# Side-chain changes in a nanobody designed against an ArsR/SmtB family transcription factor

Target, an ArsR/SmtB family transcription factor from Pseudonocardiaceae: MRFLDVVHALSDPLRLGIVAALARTPDVPCGGFDLPVGKSASSRHFRILRESGVVRQWDEGTRRLNTLRKSECDRRFPGLLDLAILEGQPFRVDVTHHSAEASNYSR

Starting nanobody, numbered sequentially along the chain: QVQLVESGGGLVQAGGSLRLSCAASGFTGPISLDAWYRQAPGKEREWVAAITGLFGRTKYADSVKGRFTISRDNAKNTVYLQMNSLKPEDTAVYYCYVISTRSYWGQGTQVTVSA

In silico complex, binder last:
Amino acid sequence: MRFLDVVHALSDPLRLGIVAALARTPDVPCGGFDLPVGKSASSRHFRILRESGVVRQWDEGTRRLNTLRKSECDRRFPGLLDLAILEGQPFRVDVTHHSAEASNYSR
Amino acid sequence: QVQLVESGGGLVQAGGSLRLSCAASGFTGPISLDAWYRQAPGKEREWVAAITGLFGRTKYADSVKGRFTISRDNAKNTVYLQMNSLKPEDTAVYYCYVISTRSYWGQGTQVTVSA
Repeated sequence: MRFLDVVHALSDPLRLGIVAALARTPDVPCGGFDLPVGKSASSRHFRILRESGVVRQWDEGTRRLNTLRKSECDRRFPGLLDLAILEGQPFRVDVTHHSAEASNYSR
Repeated sequence: QVQLVESGGGLVQAGGSLRLSCAASGFTGPISLDAWYRQAPGKEREWVAAITGLFGRTKYADSVKGRFTISRDNAKNTVYLQMNSLKPEDTAVYYCYVISTRSYWGQGTQVTVSA
């Protein structure tokens, strides 16, 4: 996880909205986000977030799930992800509901 | 066991004020962010205000700027939402939201603003 990669990943209104959405609801498949862009643009946004280390992705059956690497981000860059989550609040990204229970962010 | 307890909701006339509280307990890690969301009948839950844990940075939805103030008392582990100049469109269930090692939602408190 490199600082410049994280800053680049967070330097987009839609990716800030995705980060704020994942803070509210972890473990969301890529198809579970209601994004105002086409499939290829959406895939690029998730790739940028994953390659920066901000988001962890894993496959579960036919779905690719996303969650924040919040513990690692907080350890490496104290306060950075929290500020991004704050600043992402106005960029509303809705998600399809999966679980109502609290869950841990990725380590 | 983490608990979030909202209070301070009620019925108020337009132009009036209310102060919501969210008392948090049982966290094993630092609080990263506190926020208030609200949900009016037939609408989706929407963000209202947030404050970061470490540096106390605040941000507000455009619809409440200048009328609402979020604050936190770290000694009491309590976040507040001071709501002034209330309007009927502020009527909703207000939810406390906290990020620590994971995210947590409160049960909600009803705010009703009559014309």

All structures and binding outcomes here are computed predictions, with no experimental measurements behind them.

## R102G

The R102G variant is predicted to bind the target about as well as its parent, the starting design. In the parent, R102 of the binder's CDR3 lies against target A102, S103 and N104, near the target's C-terminus, and hydrogen bonds to N104. Glycine only grazes target N104 and Y105, while binder S103 gains a contact with target R24.

Removing the whole side chain has no apparent cost, which suggests that its contacts with the target's tail contribute little or are offset by the new one. The parent is retained.

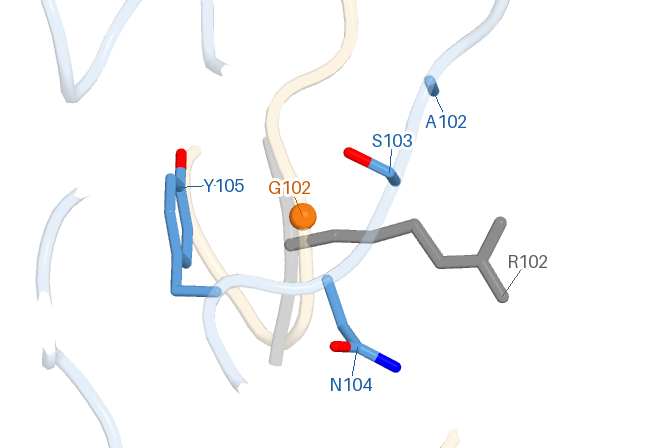
R102G beside target A102, S103, N104 and Y105, with the old side chain in gray, the new one in orange and target residues in blue. In every panel, a dashed line is a polar contact in that particular model; a bond that most other predictions lack is treated as absent in the text.

## S103T

In the model, S103T makes the binder less sticky toward the target. Binder S103, in CDR3, hydrogen bonds to the backbone of target A23. Threonine preserves that bond and adds packing against target R24, but binder I99 loses its contact with target Y105.

Threonine differs from serine by a methyl group that branches close to the backbone. This extra bulk may shift CDR3 enough to outweigh the added contact. Serine stays.

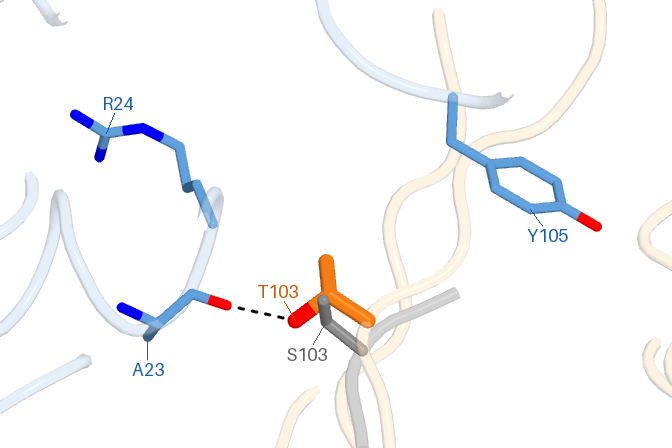
S103T with target A23, R24 and Y105.

## T101H + S103R

For T101H + S103R, the predicted outcome is a large loss of affinity. Both changes lie in CDR3, where the parent's T101 only skims target N104 and Y105 and its S103 bonds to the backbone of target A23. The variant cannot be placed on the target with confidence, so its contacts are unknown.

Arginine at binder position 103 would replace a small hydrogen-bonding group with a long cation near target R24, which could cause both crowding and repulsion. The histidine may also contribute, since the two changes are not separated. Neither is kept.

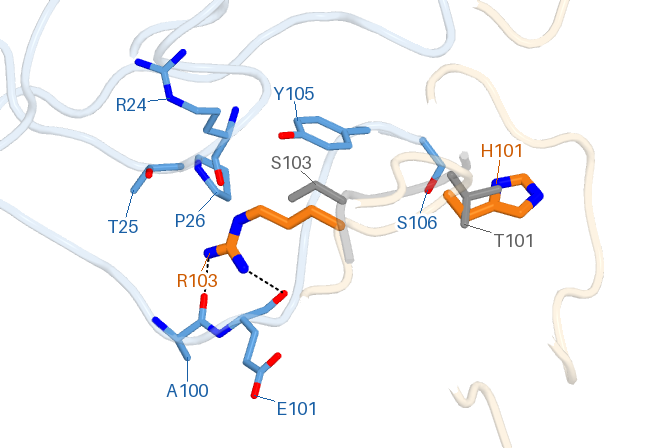
T101H + S103R among target R24, T25, P26, E101 and Y105.

## I51E

With I51E, the binder is expected to hold the target more avidly. Position 51 belongs to the binder's CDR2, and isoleucine and glutamate alike make only marginal contact with target L86. The one gain is elsewhere: L33 in the binder's CDR1 now packs against target I85 in addition to L86.

The glutamate forms no salt bridge with the target, and its own contacts do not explain the result. An indirect effect on how the binder's loops sit against the target helix is possible. The I51E variant becomes the parent.

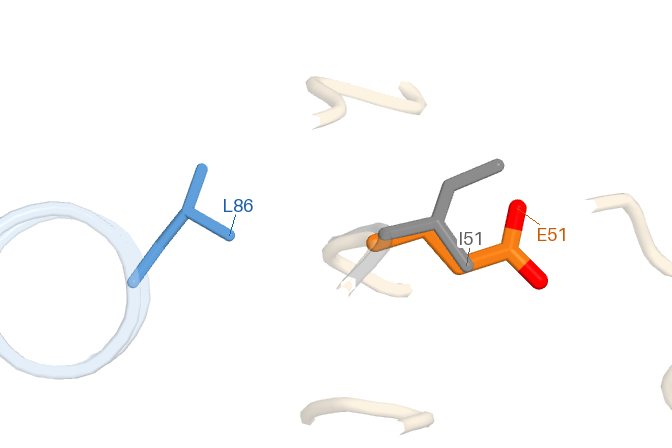
I51E and target L86.

## I99K

For the I99K variant, computed affinity falls sharply relative to the parent. I99, in the binder's CDR3, packs against target K70 and I85. With lysine in its place, the model finds no reliable binding arrangement.

Isoleucine suits a surface formed by target I85 and, presumably, the hydrocarbon stem of K70. Lysine would bring a positive charge into this partly nonpolar site, next to another positive charge, which is a likely reason for the loss. The change is dropped.

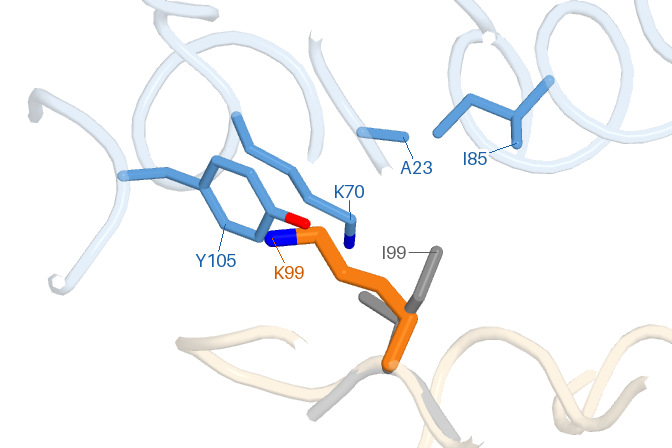
I99K, laid onto the parent's pose, with target A23, K70, I85 and Y105.

## A50F + T52R

Applied to this binder, A50F + T52R is predicted to be highly detrimental to binding. Both positions are in CDR2 and face target L86. In the parent, A50 makes slight contact with that leucine, and T52 rests against both it and target D82. The variant has no well-defined position on the target.

Two small side chains become large ones at the same spot, probably leaving too little room for the helix that carries L86. Either change could be responsible, and the parent is unchanged.

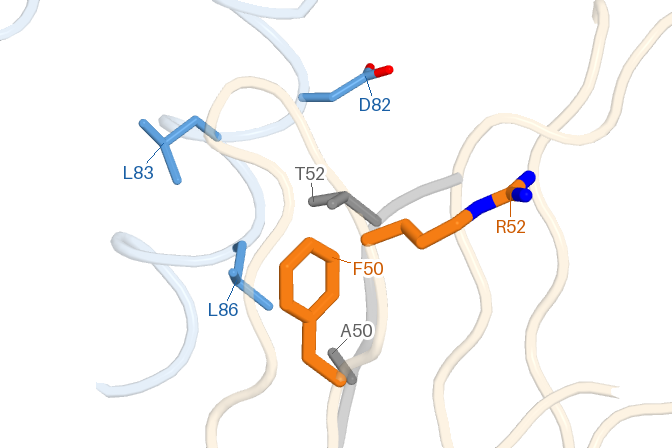
A50F + T52R, laid onto the parent's pose, with target D82, L83 and L86.

## R102G

The R102G variant, now set against the parent carrying I51E, is an equivalent binder in the prediction. Here binder R102 makes only a glancing contact with target Y105, and glycine is similarly loose against target S103, N104 and Y105.

The arginine has little to lose in this background. Its contacts also differ between parents that share the same CDR3 sequence, which suggests that the target's tail is not held in one position. R102 remains.

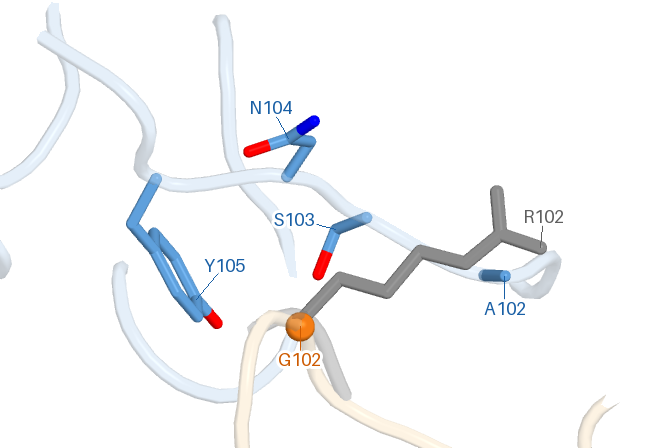
R102G with target A102, S103, N104 and Y105.

## T101A

T101A leaves the modelled binder no more or less sticky toward the target. T101, in the binder's CDR3, has no persistent target contact in this parent, and alanine merely brushes target Y105.

The threonine's hydroxyl and methyl groups therefore appear dispensable, as expected for a residue at the edge of the interface. The change is not carried forward.

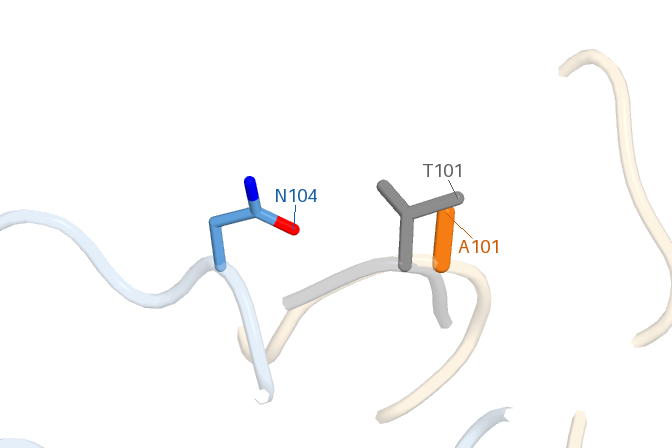
T101A and target N104.

## F55G + R57V

The predicted result of F55G + R57V is a gain of affinity. Both changes are in the binder's CDR2. Position 55 makes no lasting target contact as either phenylalanine or glycine. At position 57, arginine only grazes target L83 and L86, whereas valine packs against both.

A short nonpolar side chain is a better chemical match for two leucines than a long charged one, so the new contacts point toward R57V. Glycine could also help by letting the loop adopt a different turn, and the gain can be assigned only to the pair. Both changes join I51E in the new parent.

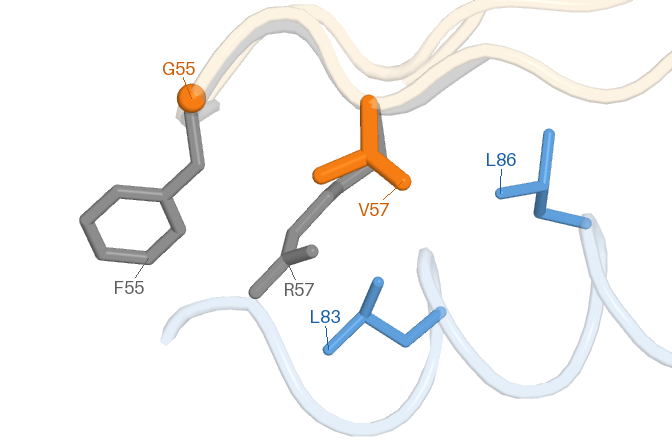
F55G + R57V with target L83 and L86.

## T52K

With T52K, the binder is expected to engage the target far less avidly. In the parent, T52 of CDR2 packs against target L86. Lysine gives up that contact and lies against target D82, without forming a salt bridge.

A nearby acidic residue evidently does not make this a good site for a cation. The compact threonine probably fits against L86 in a way that a long charged chain cannot, a reading that also agrees with the A50F + T52R result. Threonine is retained.

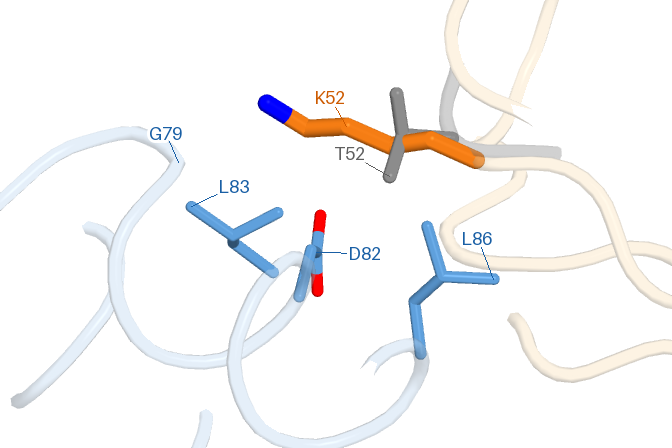
T52K with target G79, D82, L83 and L86.

## R102N

For the R102N variant, predicted affinity falls below that of the parent. Binder R102 again lies along target A102, S103 and N104 in this parent, while the shorter asparagine keeps no stable contact. In CDR1, binder S32 also loses its hydrogen bond to target D82.

Glycine gives up similar tail contacts in the starting design without penalty, so their loss alone is an unconvincing explanation. The missing S32 bond may matter more, although it is unclear how a change in CDR3 would disrupt it. The variant is set aside.

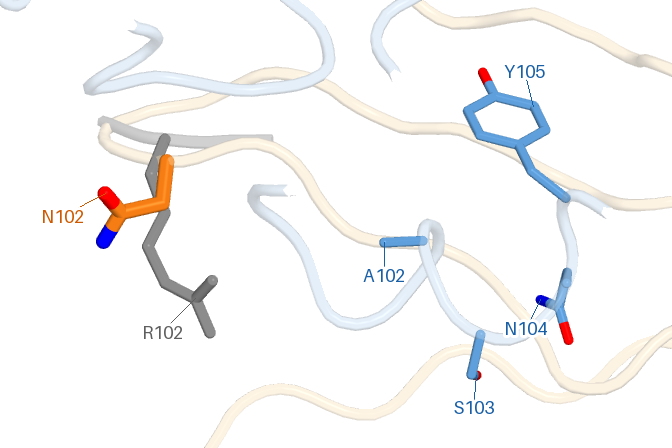
R102N with target A102, S103, N104 and Y105.

## K59W

K59W is predicted to be strongly detrimental to binding. K59, in the binder's CDR2, packs against target L86, E87 and P90 and forms a salt bridge with E87. The tryptophan variant yields no dependable model of the complex.

Lysine can serve two purposes here, offering a flexible hydrocarbon stem to the leucine and proline and a positive tip to the glutamate. Tryptophan removes the charge and adds a broad, rigid ring, and either could account for the loss. Lysine stays.

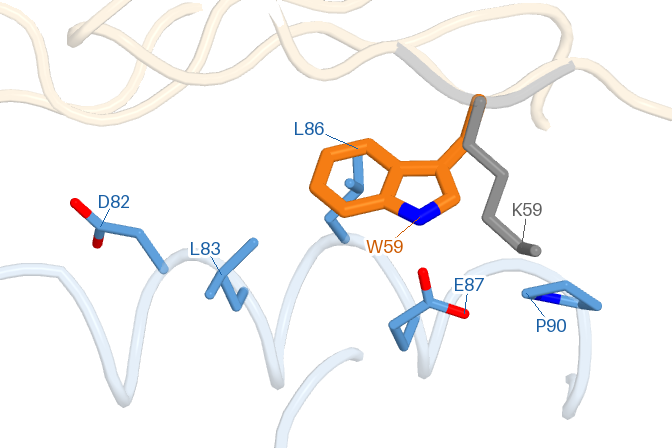
K59W, laid onto the parent's pose, with target D82, L83, L86, E87 and P90.

## I99L

The I99L variant is modelled as a stronger binder than its parent. In CDR3, I99 packs against target K70, I85 and Y105, whereas leucine retains only the K70 contact. Binder S103 gains packing against target R24, and binder Y97 loses its hydrogen bond to the backbone of that arginine.

These contacts do not readily explain the gain. Unlike lysine, leucine keeps the position nonpolar, and moving the branch point away from the backbone may let CDR3 settle more comfortably. I99L is carried forward with I51E, F55G and R57V.

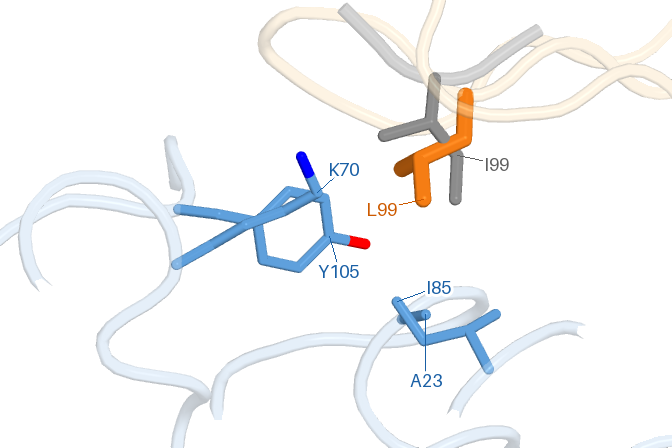
I99L with target A23, K70, I85 and Y105.

## K59F

K59F renders the binder much less sticky toward the target in the prediction. The parent's K59 still contacts target L86, E87 and P90, including the salt bridge to E87. With phenylalanine, the binder's placement becomes uncertain.

Phenylalanine is smaller than tryptophan and could in principle pack against leucine and proline, yet it too brings a large predicted loss. The two aromatic variants together suggest that the site needs lysine's charge, its slender shape, or both. The parent is kept.

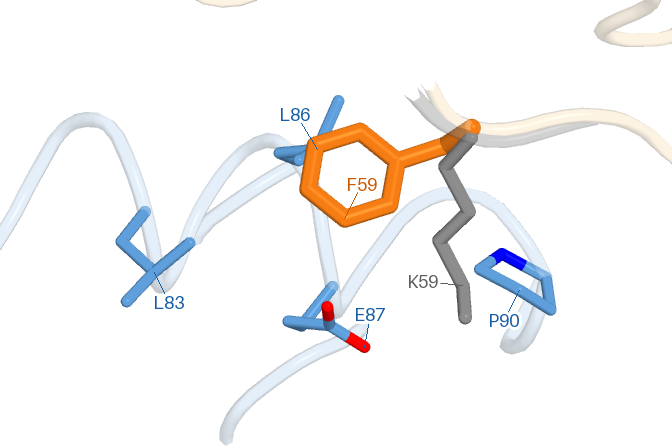
K59F, laid onto the parent's pose, with target L83, L86, E87 and P90.

## R102E

For R102E, the prediction is essentially no change in affinity. In this parent, binder R102 packs only against target Y105, and glutamate makes no consistent contact with the target.

Reversing the charge and giving up the tyrosine contact have no evident effect, so this CDR3 position is unlikely to supply an important electrostatic interaction. The change is not adopted.

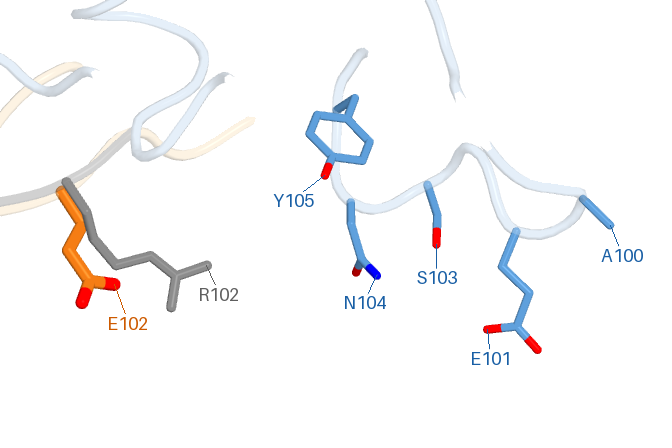
R102E with target A100, E101, S103, N104 and Y105.

## R102N

With R102N on the parent that carries I99L, the binder is expected to bind much as before. Asparagine loses the arginine's contact with target Y105 and forms no lasting replacement.

This time the hydrogen bond between binder S32 and target D82 is not lost. That fits the idea that the earlier R102N penalty arose elsewhere in the interface, and it shows that the same change can fare differently in different parents. R102 is left in place.

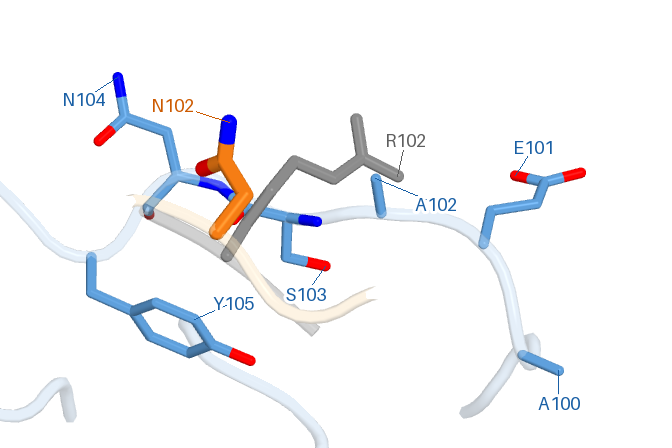
R102N with target A100, E101, A102, S103, N104 and Y105.

## L33F

For the L33F variant, computed affinity drops relative to the parent. L33, in the binder's CDR1, packs against target I85 and L86, and phenylalanine does the same. Binder T52 gains a contact with target D82, but two interactions with target R24 disappear: the hydrogen bond from binder Y37 and the packing by binder S103.

The ring has suitable chemistry for this nonpolar patch but may be too large, tilting the binder toward D82 and away from R24. Leucine is retained.

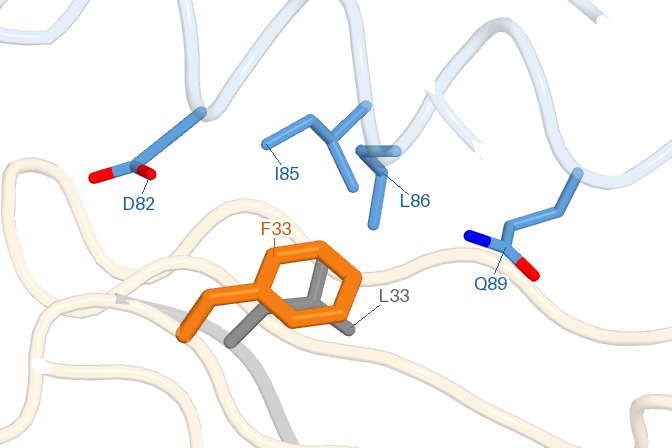
L33F with target D82, I85, L86 and Q89.

## S32E

Applied to this parent, S32E is predicted to be severely detrimental to binding. S32, in the binder's CDR1, hydrogen bonds to both target K70 and D82. No trustworthy arrangement on the target emerges for the glutamate variant.

A serine hydroxyl can accept a hydrogen bond from lysine while donating one to aspartate. Glutamate might pair with K70, but it is longer, cannot donate that bond when charged, and would likely repel D82. The change is not kept.

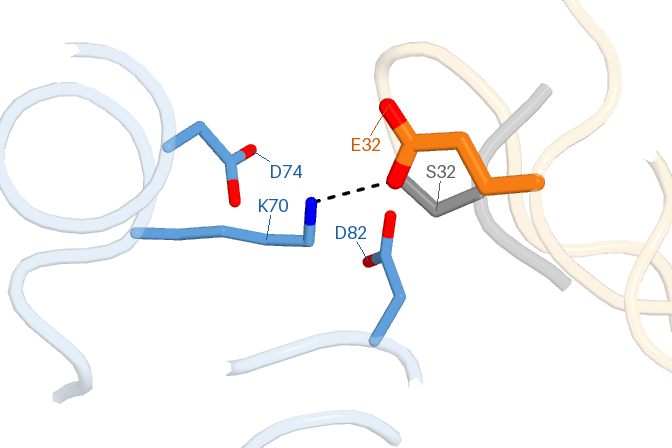
S32E with target K70, D74 and D82.

## I51E + F55G + R57V + I99L

The best design overall carries these four changes. It has a confidently modelled interface and is predicted to bind far better than the starting nanobody.

Final sequence: QVQLVESGGGLVQAGGSLRLSCAASGFTGPISLDAWYRQAPGKEREWVAAETGLGGVTKYADSVKGRFTISRDNAKNTVYLQMNSLKPEDTAVYYCYVLSTRSYWGQGTQVTVSA

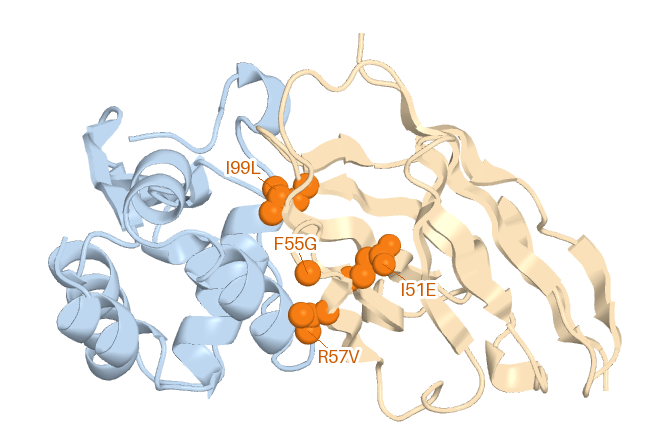
The final complex, with the target in pale blue, the binder in pale orange and the side chains that differ from the start as orange spheres.

## What the predictions favor

The interface centers on the target helix spanning D82 to Q89, especially L86. The predictions favor modestly sized side chains around this leucine: binder L33, T52 and V57, the last tested only together with G55. Binder K59 borders the same patch and pairs with target E87. Glutamate is favored over isoleucine at binder position 51, for reasons the contacts leave unclear.

Around target K70, the predictions favor serine at binder position 32, where it bridges to target D82, and an aliphatic residue at position 99, preferably leucine. At target A23 and R24, they favor the small hydroxyl side chain of binder S103.

Binder Y37, Y97 and W105 also pack against target R24, with Y37 hydrogen bonding to R24 and Q89 and Y97 to the backbone of A23. Binder W47 covers target Q89 and P90, and binder E44 lies against target R92, close to the like-charged D94. None of these binder residues is varied, so their importance is inferred from contacts alone. Binder positions 101 and 102, facing the target's tail, appear largely tolerant and offer no predicted gain.

The predictions argue against lysine at binder positions 52 and 99, glutamate at 32, aromatic rings at 33 and 59, and threonine at 103. They also disfavor the bulky pairs A50F + T52R and T101H + S103R. Overall, they favor compact nonpolar packing on the target helix, bordered by polar side chains that match their partners in both length and charge.